A tyrosine sits on one helix of the target, a glycosyl transferase from Rhodobacterales, near acidic residues and an exposed strand edge. A minibinder meets this site with its first helix and third strand. All structures and binding outcomes here are computed predictions, not measurements.

Target sequence: MPKIAYILLCHEDPDAIIEQAQYLTQSGDYIAIHFDKRSSDSAYRKIRSALVGMPNAALCQKRVKCAWGGWSLVQATLNTLRTGLAAFPSAVFHA

Starting binder: MKKAKIYKKGKNLSFEVEISKKKKRRKKLKKIVKYIREIAEAMGLSIVVINQTGAEDKDYIEIKSAFEVKNKEEEKKVKKIMERMKKELKQ

Modelled complex:
Amino acid sequence: MPKIAYILLCHEDPDAIIEQAQYLTQSGDYIAIHFDKRSSDSAYRKIRSALVGMPNAALCQKRVKCAWGGWSLVQATLNTLRTGLAAFPSAVFHA
Amino acid sequence: MKKAKIYKKGKNLSFEVEISKKKKRRKKLKKIVKYIREIAEAMGLSIVVINQTGAEDKDYIEIKSAFEVKNKEEEKKVKKIMERMKKELKQ
């Protein structure tokens, strides 16, 4: 039964992000989320609080300010992958 | 109508879609994820990166993902799935 680890790089609209995390994890998949550093701390805290009850979801603490097509997207991806590697079974990340 | 694009840059076959922040947001997000899973299964992937952005001054959310295709056969298979997604999102 193959599981997928989603790496979600996101900006703003915490309610949409929470809905996506609920939807993606209810089937047994995993999600690691990077919430852009430009976004508000209150939105970040809202996401963090919602994820407490989701064992298949992890929130990246080392946030970066992302620009499309730039190195910052690679950095955000790598930071978020490290978060998932630390939080989820290692077998999930074998490609 | 909101934007939906499929394109290739180098080895990466990508889609970009814009969906309303309000109307049918949950439905459209579920459809996008369904097709992302279908692509991942077709390619044998266990990790998928999704970019999902909104802004306070926009009435849409932008969702992007890119898939590194290995050959023409895989490209055709994945593109066909992406085209079905694009068609279904227009409803």
């Amino acid at each position: 039964m193959p599981k997928i680890a989603y790496i979600l790089l996101c900006h703003e609209d915490p309610d949409a992000i929470i809905e996506q995390a609920q939807y993606l994890t209810q089937s047994g998949d995993y999600i690691a989320i990077h919430f852009d550093k430009r976004s508000s701390d209150s939105a970040y805290r809202k996401i963090r609080s919602a994820l407490v009850g989701m064992p298949n979801a992890a929130l990246c603490q080392k946030r970066v300010k992302c620009a499309w097509g730039g190195w910052s997207l690679v950095q955000a991806t790598l930071n978020t992958l490290r978060t998932g590697l630390a939080a989820f079974p290692s077998a999930v990340f074998h490609a | 109508m909101k934007k939906a694009k499929i394109y290739k840059k180098g080895k990466n076959l990508s889609f970009e879609v814009e969906i309303s922040k309000k109307k049918k947001r949950r439905k459209k997000l579920k459809k996008i994820v369904k097709y992302i899973r279908e692509i991942a299964e077709a390619m044998g992937l266990s990790i998928v990166v999704i970019n999902q952005t909104g802004a306070e001054d926009k009435d849409y959310i932008e969702i992007k993902s890119a898939f590194e295709v290995k050959n023409k056969e895989e490209e055709k298979k994945v593109k066909k799935i992406m085209e079905r997604m694009k068609k279904e999102l227009k409803q």

Each variant makes swaps in the template, the best binder so far.

## Positions 36 and 53

The binder's helical Ile36 grazes target Tyr6, and its strand residue Thr53 rests on target His11. What is the net effect of tryptophan in place of Ile36 and serine in place of Thr53? None is predicted. Trp36 settles against Tyr6 while Ser53 loosens from His11, so gain and loss may cancel.

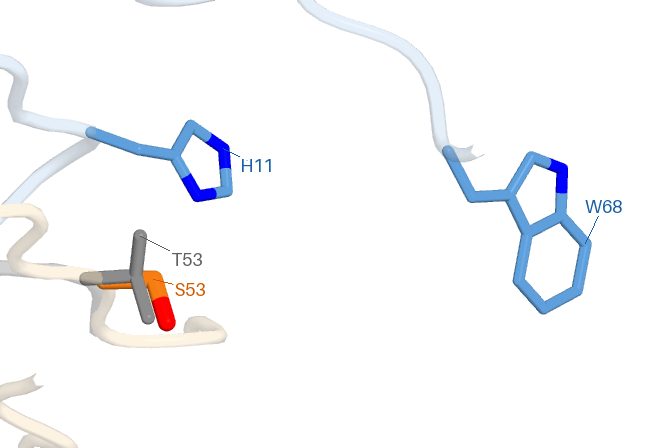
Serine in place of Thr53 near target His11 and Trp68, with old side chains gray, new ones orange and target residues blue. In every panel, a dashed line is a polar contact in that particular model; the text goes by what most predictions agree on, which may be fewer bonds.

## Position 26

Helical Arg26 forms a salt bridge with target Glu19. What happens to affinity with tyrosine in its place? Predicted affinity falls. The ring leans on target Tyr23, but probably cannot replace a positive charge beside Glu19.

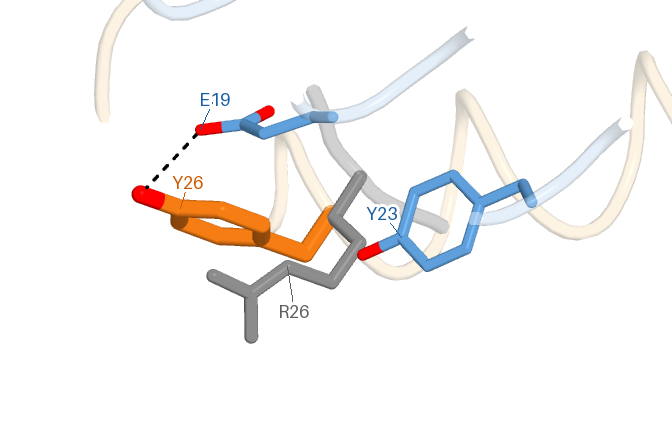
Tyrosine in place of Arg26, with target Glu19 and Tyr23.

## Positions 52 and 54

Strand residue Gln52 hydrogen-bonds to target Gln20, and loop residue Gly54 to target His11. What are methionine in place of Gln52 and alanine in place of Gly54 likely to do to binding? Likely diminish it, by prediction. Met52 reaches target Leu8 and Ile17 but drops the Gln20 bond, and Ala54 holds His11 less fully. Either loss could be responsible.

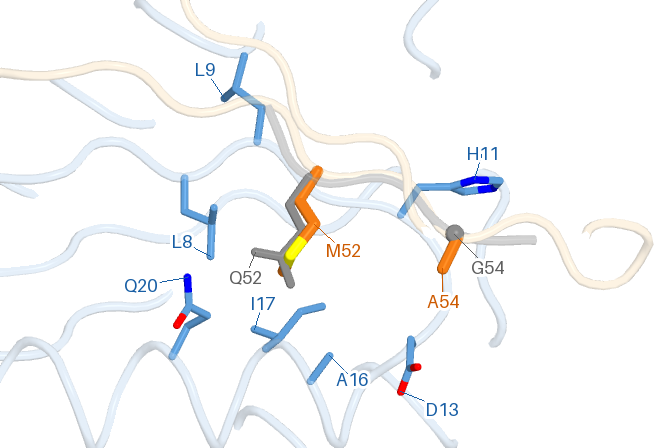
Methionine in place of Gln52 and alanine in place of Gly54, near target Leu8, His11, Ile17 and Gln20.

## Positions 33 and 48

Helical Val33 touches target Tyr23 and Leu24, while strand residue Val48 touches target Ile4 and Tyr6. Is tryptophan in place of both harmful or helpful? Very harmful, the prediction suggests. Trp33 adds target Leu8 and Gln20, but Trp48 loses Ile4 and binder Arg25 loses target Glu19. Together the rings probably crowd the interface.

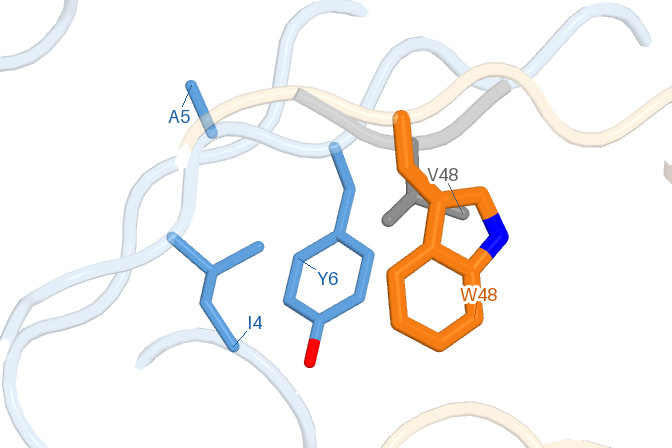
Tryptophan in place of Val48, with target Ile4, Ala5 and Tyr6.

## Position 37

Helical Arg37 lies against target Ile4 and forms a salt bridge with target Asp29. Is asparagine in its place deleterious to binding? Yes, as modelled. Asn37 hydrogen-bonds to target Tyr6 instead, apparently lacking the reach and charge for the old contacts.

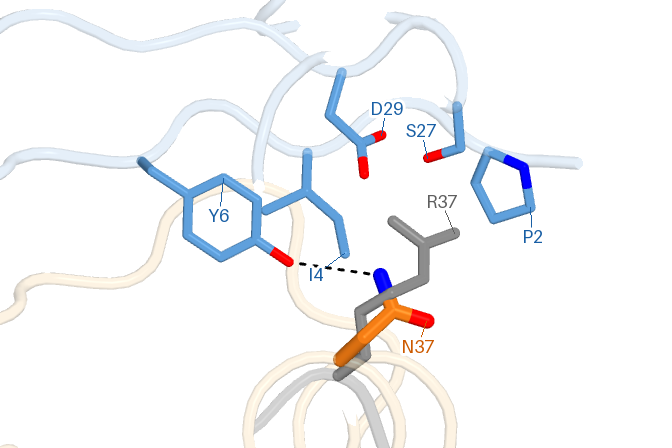
Asparagine in place of Arg37, near target Ile4, Tyr6 and Asp29.

## Positions 26 and 52

Arg26 pairs with target Glu19, and Gln52 with target Gln20. Is binding better with histidine in place of Arg26 and tyrosine in place of Gln52? No, it is predicted to be worse. His26 keeps a hydrogen bond to Glu19, and Tyr52 spreads across target Leu8, Cys10, Ala16 and Ile17. The added packing seemingly cannot repay the lost salt bridge and Gln20 bond.

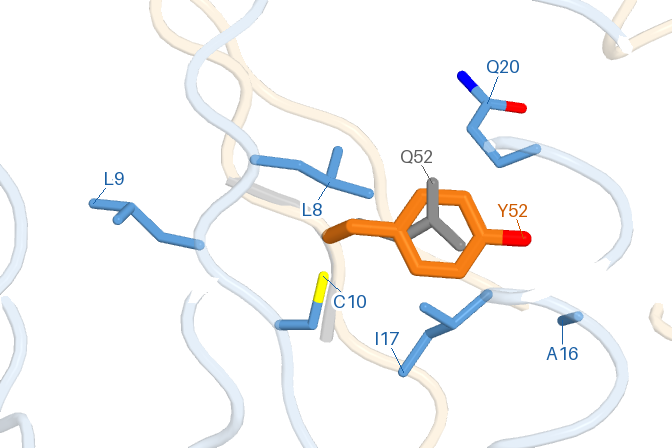
Tyrosine in place of Gln52, near target Leu8, Cys10, Ala16, Ile17 and Gln20.

## Position 55

The backbone of loop residue Ala55 hydrogen-bonds to target Glu12. What is the net effect of proline in its place? A predicted gain in binding, and this variant becomes the template. Pro55 only brushes Glu12, so contacts do not explain the gain. Proline may stiffen the loop in a useful shape.

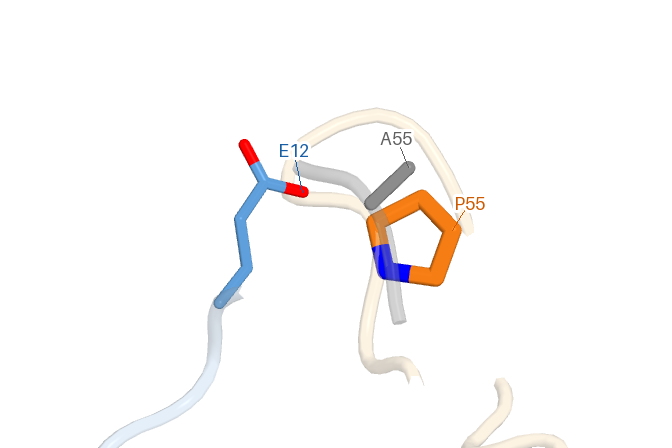
Proline in place of Ala55, with target Glu12.

## Positions 25 and 30

On the binder's helix, Arg25 forms salt bridges with target Asp13 and Glu19, and Lys30 rests on target Tyr23. What happens to affinity with glutamine in place of both? Predicted affinity holds steady. Gln25 has no lasting contact, but Gln30 meets Glu19 and binder Arg26 takes over Asp13, perhaps compensating.

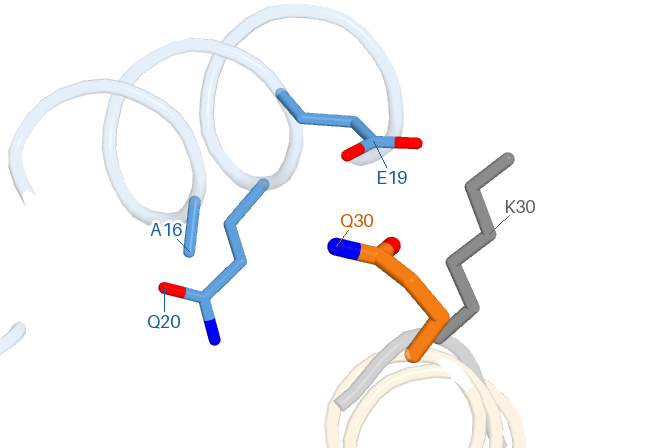
Glutamine in place of Lys30, near target Ala16, Glu19 and Gln20, with the old binder laid onto the new pose.

## Positions 25 and 30 again

The template still has Arg25 at target Asp13 and Glu19, and Lys30 at target Tyr23. What are asparagine in place of Arg25 and arginine in place of Lys30 likely to do? Likely nothing to predicted binding. Asn25 lets go while Arg30 bridges to Glu19, so a neighbor may again cover the loss. Binder Arg37 also trades target Asp29 for Tyr23.

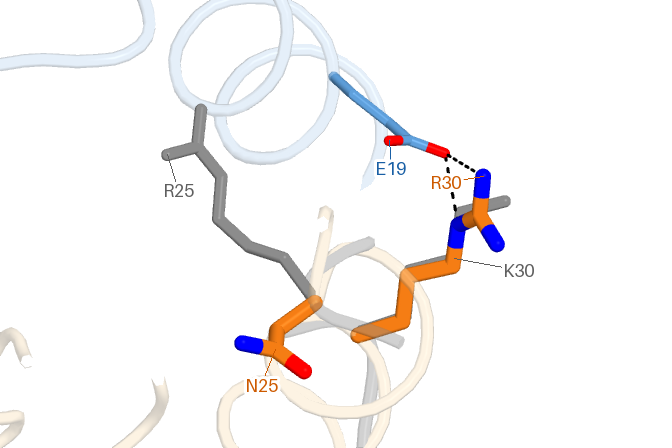
Asparagine in place of Arg25 and arginine in place of Lys30, with target Glu19 and the old binder laid onto the new pose.

## Positions 26 and 33

In the current template, Arg26 only skims target Glu19, and Val33 touches target Tyr23 and Leu24. Is lysine in place of Arg26, with alanine in place of Val33, harmful or helpful? Helpful, by prediction, and both enter the template. Lys26 lies against Glu19, Ala33 keeps valine's partners, and binder Gln52 gains a hydrogen bond to the backbone of target Ala16. Alanine may let the helix sit closer, though neither swap is tested alone.

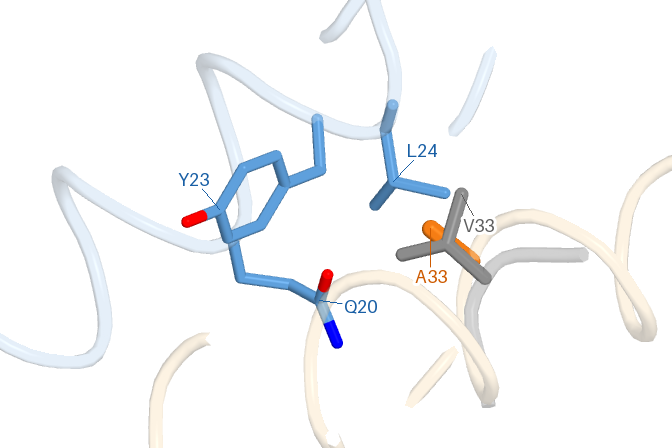
Alanine in place of Val33, with target Gln20, Tyr23 and Leu24.

## Position 47

Strand residue Ile47 rests against target Phe93. Is valine in its place deleterious? No, it is predicted to be neutral. Val47 only brushes Phe93, but its similar branched shape probably suits the strand equally well.

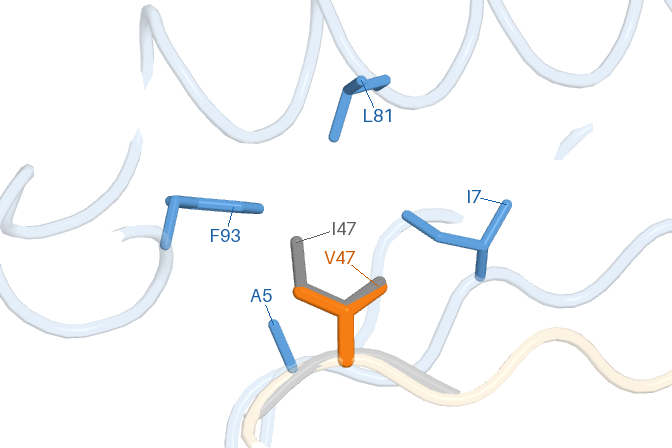
Valine in place of Ile47, with target Ala5, Ile7, Leu81 and Phe93.

## Position 21

Loop residue Lys21 makes glancing contact with target Asp13. Is binding better with glutamate in its place? No, predicted binding is worse. Glu21 finds no stable partner, and binder Arg25 loses target Ala16 and Glu19. Negative charge near this acidic patch is a plausible cause.

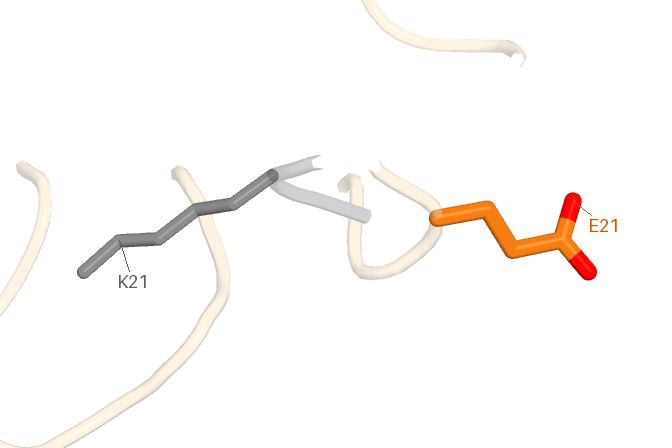
Glutamate in place of Lys21, with the old binder laid onto the new pose and no target residue close enough to draw.

## Position 61

Ile61, on the binder's fourth strand, touches target Ala16. What is the net effect of lysine in its place? A large predicted loss. Lys61 gains a salt bridge with target Asp13, but binder Gln52 loses its bond to Ala16 and binder Ile50 leaves target Leu24. A charge here may unsettle hydrophobic packing that supports the interface.

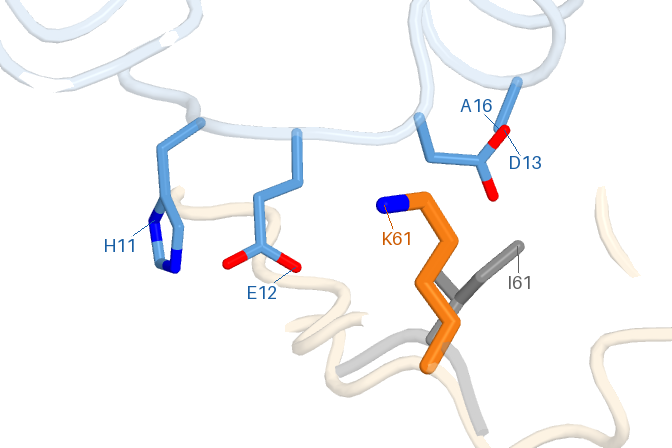
Lysine in place of Ile61, with target His11, Glu12, Asp13 and Ala16.

## Positions 37 and 41

Arg37 now engages target Pro2, Ile4, Ser27 and Asp29, while helical Glu41 grazes target Met1. What happens to affinity with methionine in place of Arg37 and phenylalanine in place of Glu41? Predicted affinity falls. Both new side chains touch the target only lightly. Losing arginine's polar contacts is a likely cause, though Phe41 may contribute.

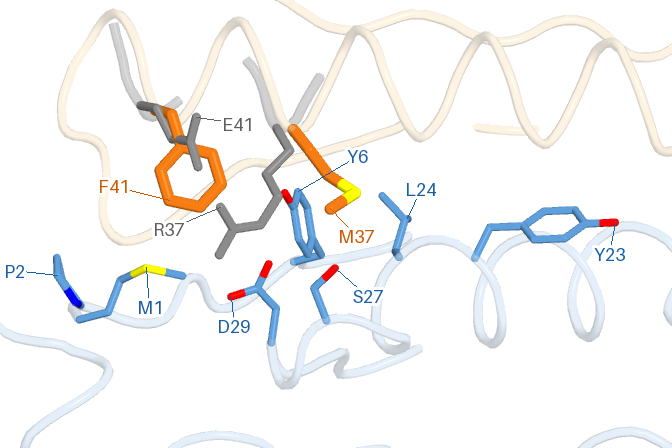
Methionine in place of Arg37 and phenylalanine in place of Glu41, near target Met1, Pro2, Ser27 and Asp29.

## Position 37 again

Arg37 hydrogen-bonds to the backbone of target Pro2 and bridges to target Asp29. What is histidine in its place likely to do? Likely diminish predicted binding. His37 hydrogen-bonds to target Tyr6 and Asp29, but this shorter, mostly neutral side chain seems unable to span the same surface.

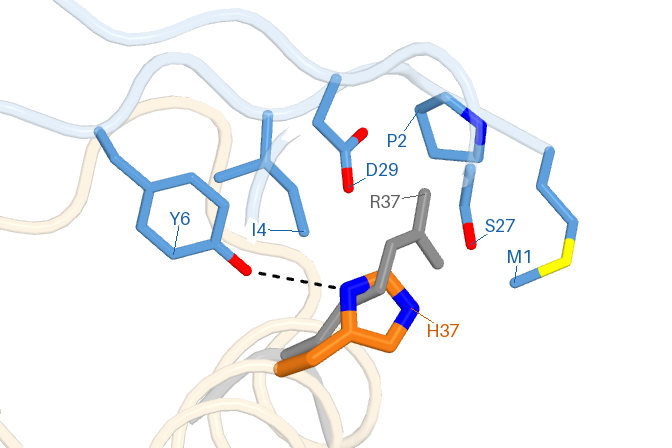
Histidine in place of Arg37, near target Pro2, Ile4, Tyr6, Ser27 and Asp29.

## Positions 51 and 54

Strand residue Asn51 touches target Leu9, and Gly54 pairs backbones with target His11. Is histidine in place of Asn51, with tyrosine in place of Gly54, harmful or helpful? Harmful, as modelled. His51 adds target Leu73 and Tyr54 reaches target Glu12 and Asp13, but the backbone pairing with His11 changes and binder Arg25 loses target Glu19. The loop may need glycine's small size, though His51 could share the blame.

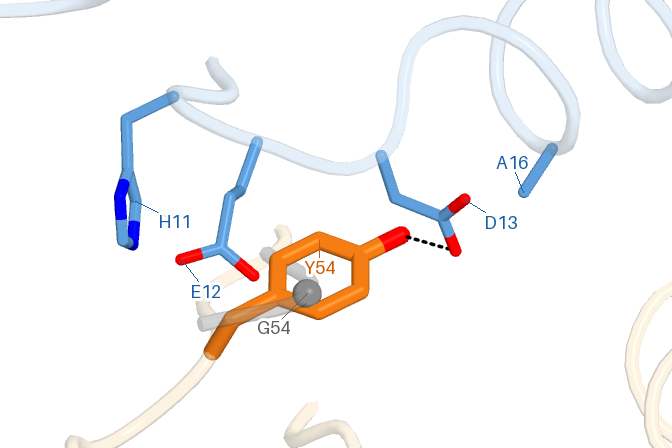
Tyrosine in place of Gly54, with target His11, Glu12, Asp13 and Ala16.

## Position 25

Arg25 bridges target Asp13 and Glu19 and lies against target Ala16. Is isoleucine in its place deleterious? Yes, by prediction. Ile25 makes no lasting contact, although binder Lys26 picks up a salt bridge with Glu19. The earlier, tolerated swaps here were polar and came with changes at position 30, and either difference may matter.

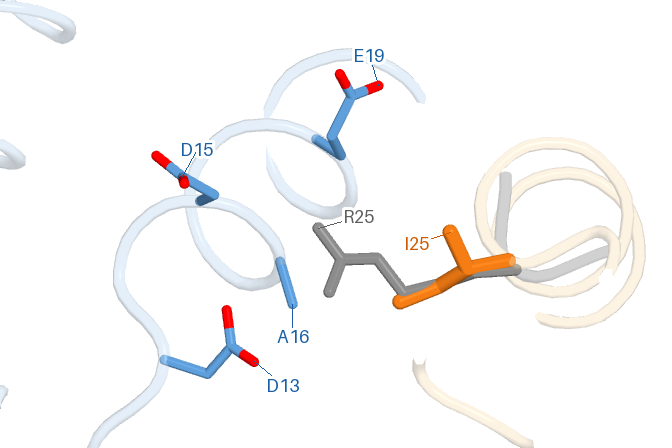
Isoleucine in place of Arg25, with target Asp13, Asp15, Ala16 and Glu19.

## Position 33

Ala33 nestles against target Tyr23 and Leu24. Is binding better with leucine in its place? No, it is predicted to be worse. Leu33 adds target Gln20, but binder Leu29 loses Tyr23 and binder Ile36 loses target Tyr6. The extra bulk probably displaces the helix.

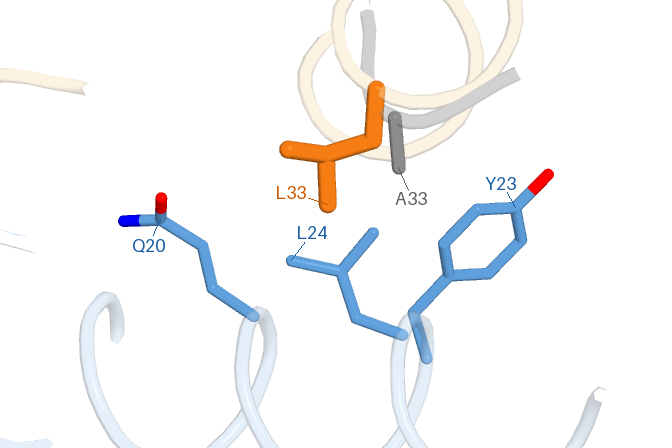
Leucine in place of Ala33, with target Gln20, Tyr23 and Leu24.

## What the target wants

The best design carries lysine in place of Arg26, alanine in place of Val33 and proline in place of Ala55. It is predicted to bind far better than the starting binder, with a confidently modelled interface.

Final binder: MKKAKIYKKGKNLSFEVEISKKKKRKKKLKKIAKYIREIAEAMGLSIVVINQTGPEDKDYIEIKSAFEVKNKEEEKKVKKIMERMKKELKQ

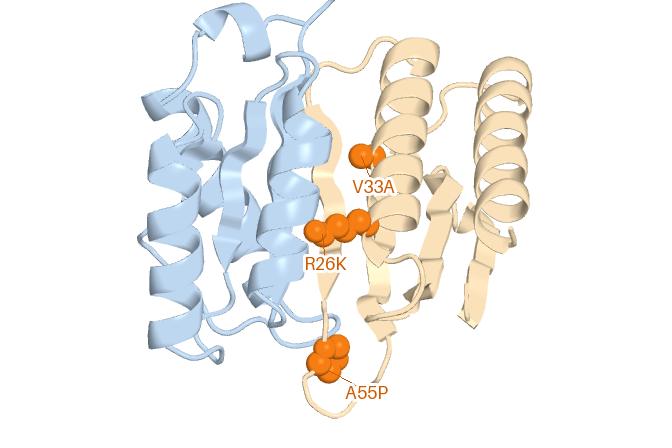
The final complex, with the target pale blue, the binder pale orange and side chains that differ from the start as orange spheres.

The predictions favor a binder whose residues 46 to 54 pair backbones with the target strand from Ala5 to His11. Along that stretch they favor modest hydrophobic side chains at 47 to 50, Gln52 toward target Gln20, and Gly54 followed by Pro55. Nearby position 61 is best kept hydrophobic.

On the binder's helix, they favor a small residue at 33 against target Tyr23 and Leu24, arginine at 37 toward target Asp29, and positive charge around 25 and 26 facing target Asp13 and Glu19. They disfavor bulk at 33, paired tryptophans at 33 and 48, glutamate at 21 and lysine at 61. New contacts that displace existing polar ones tend to lower predicted binding.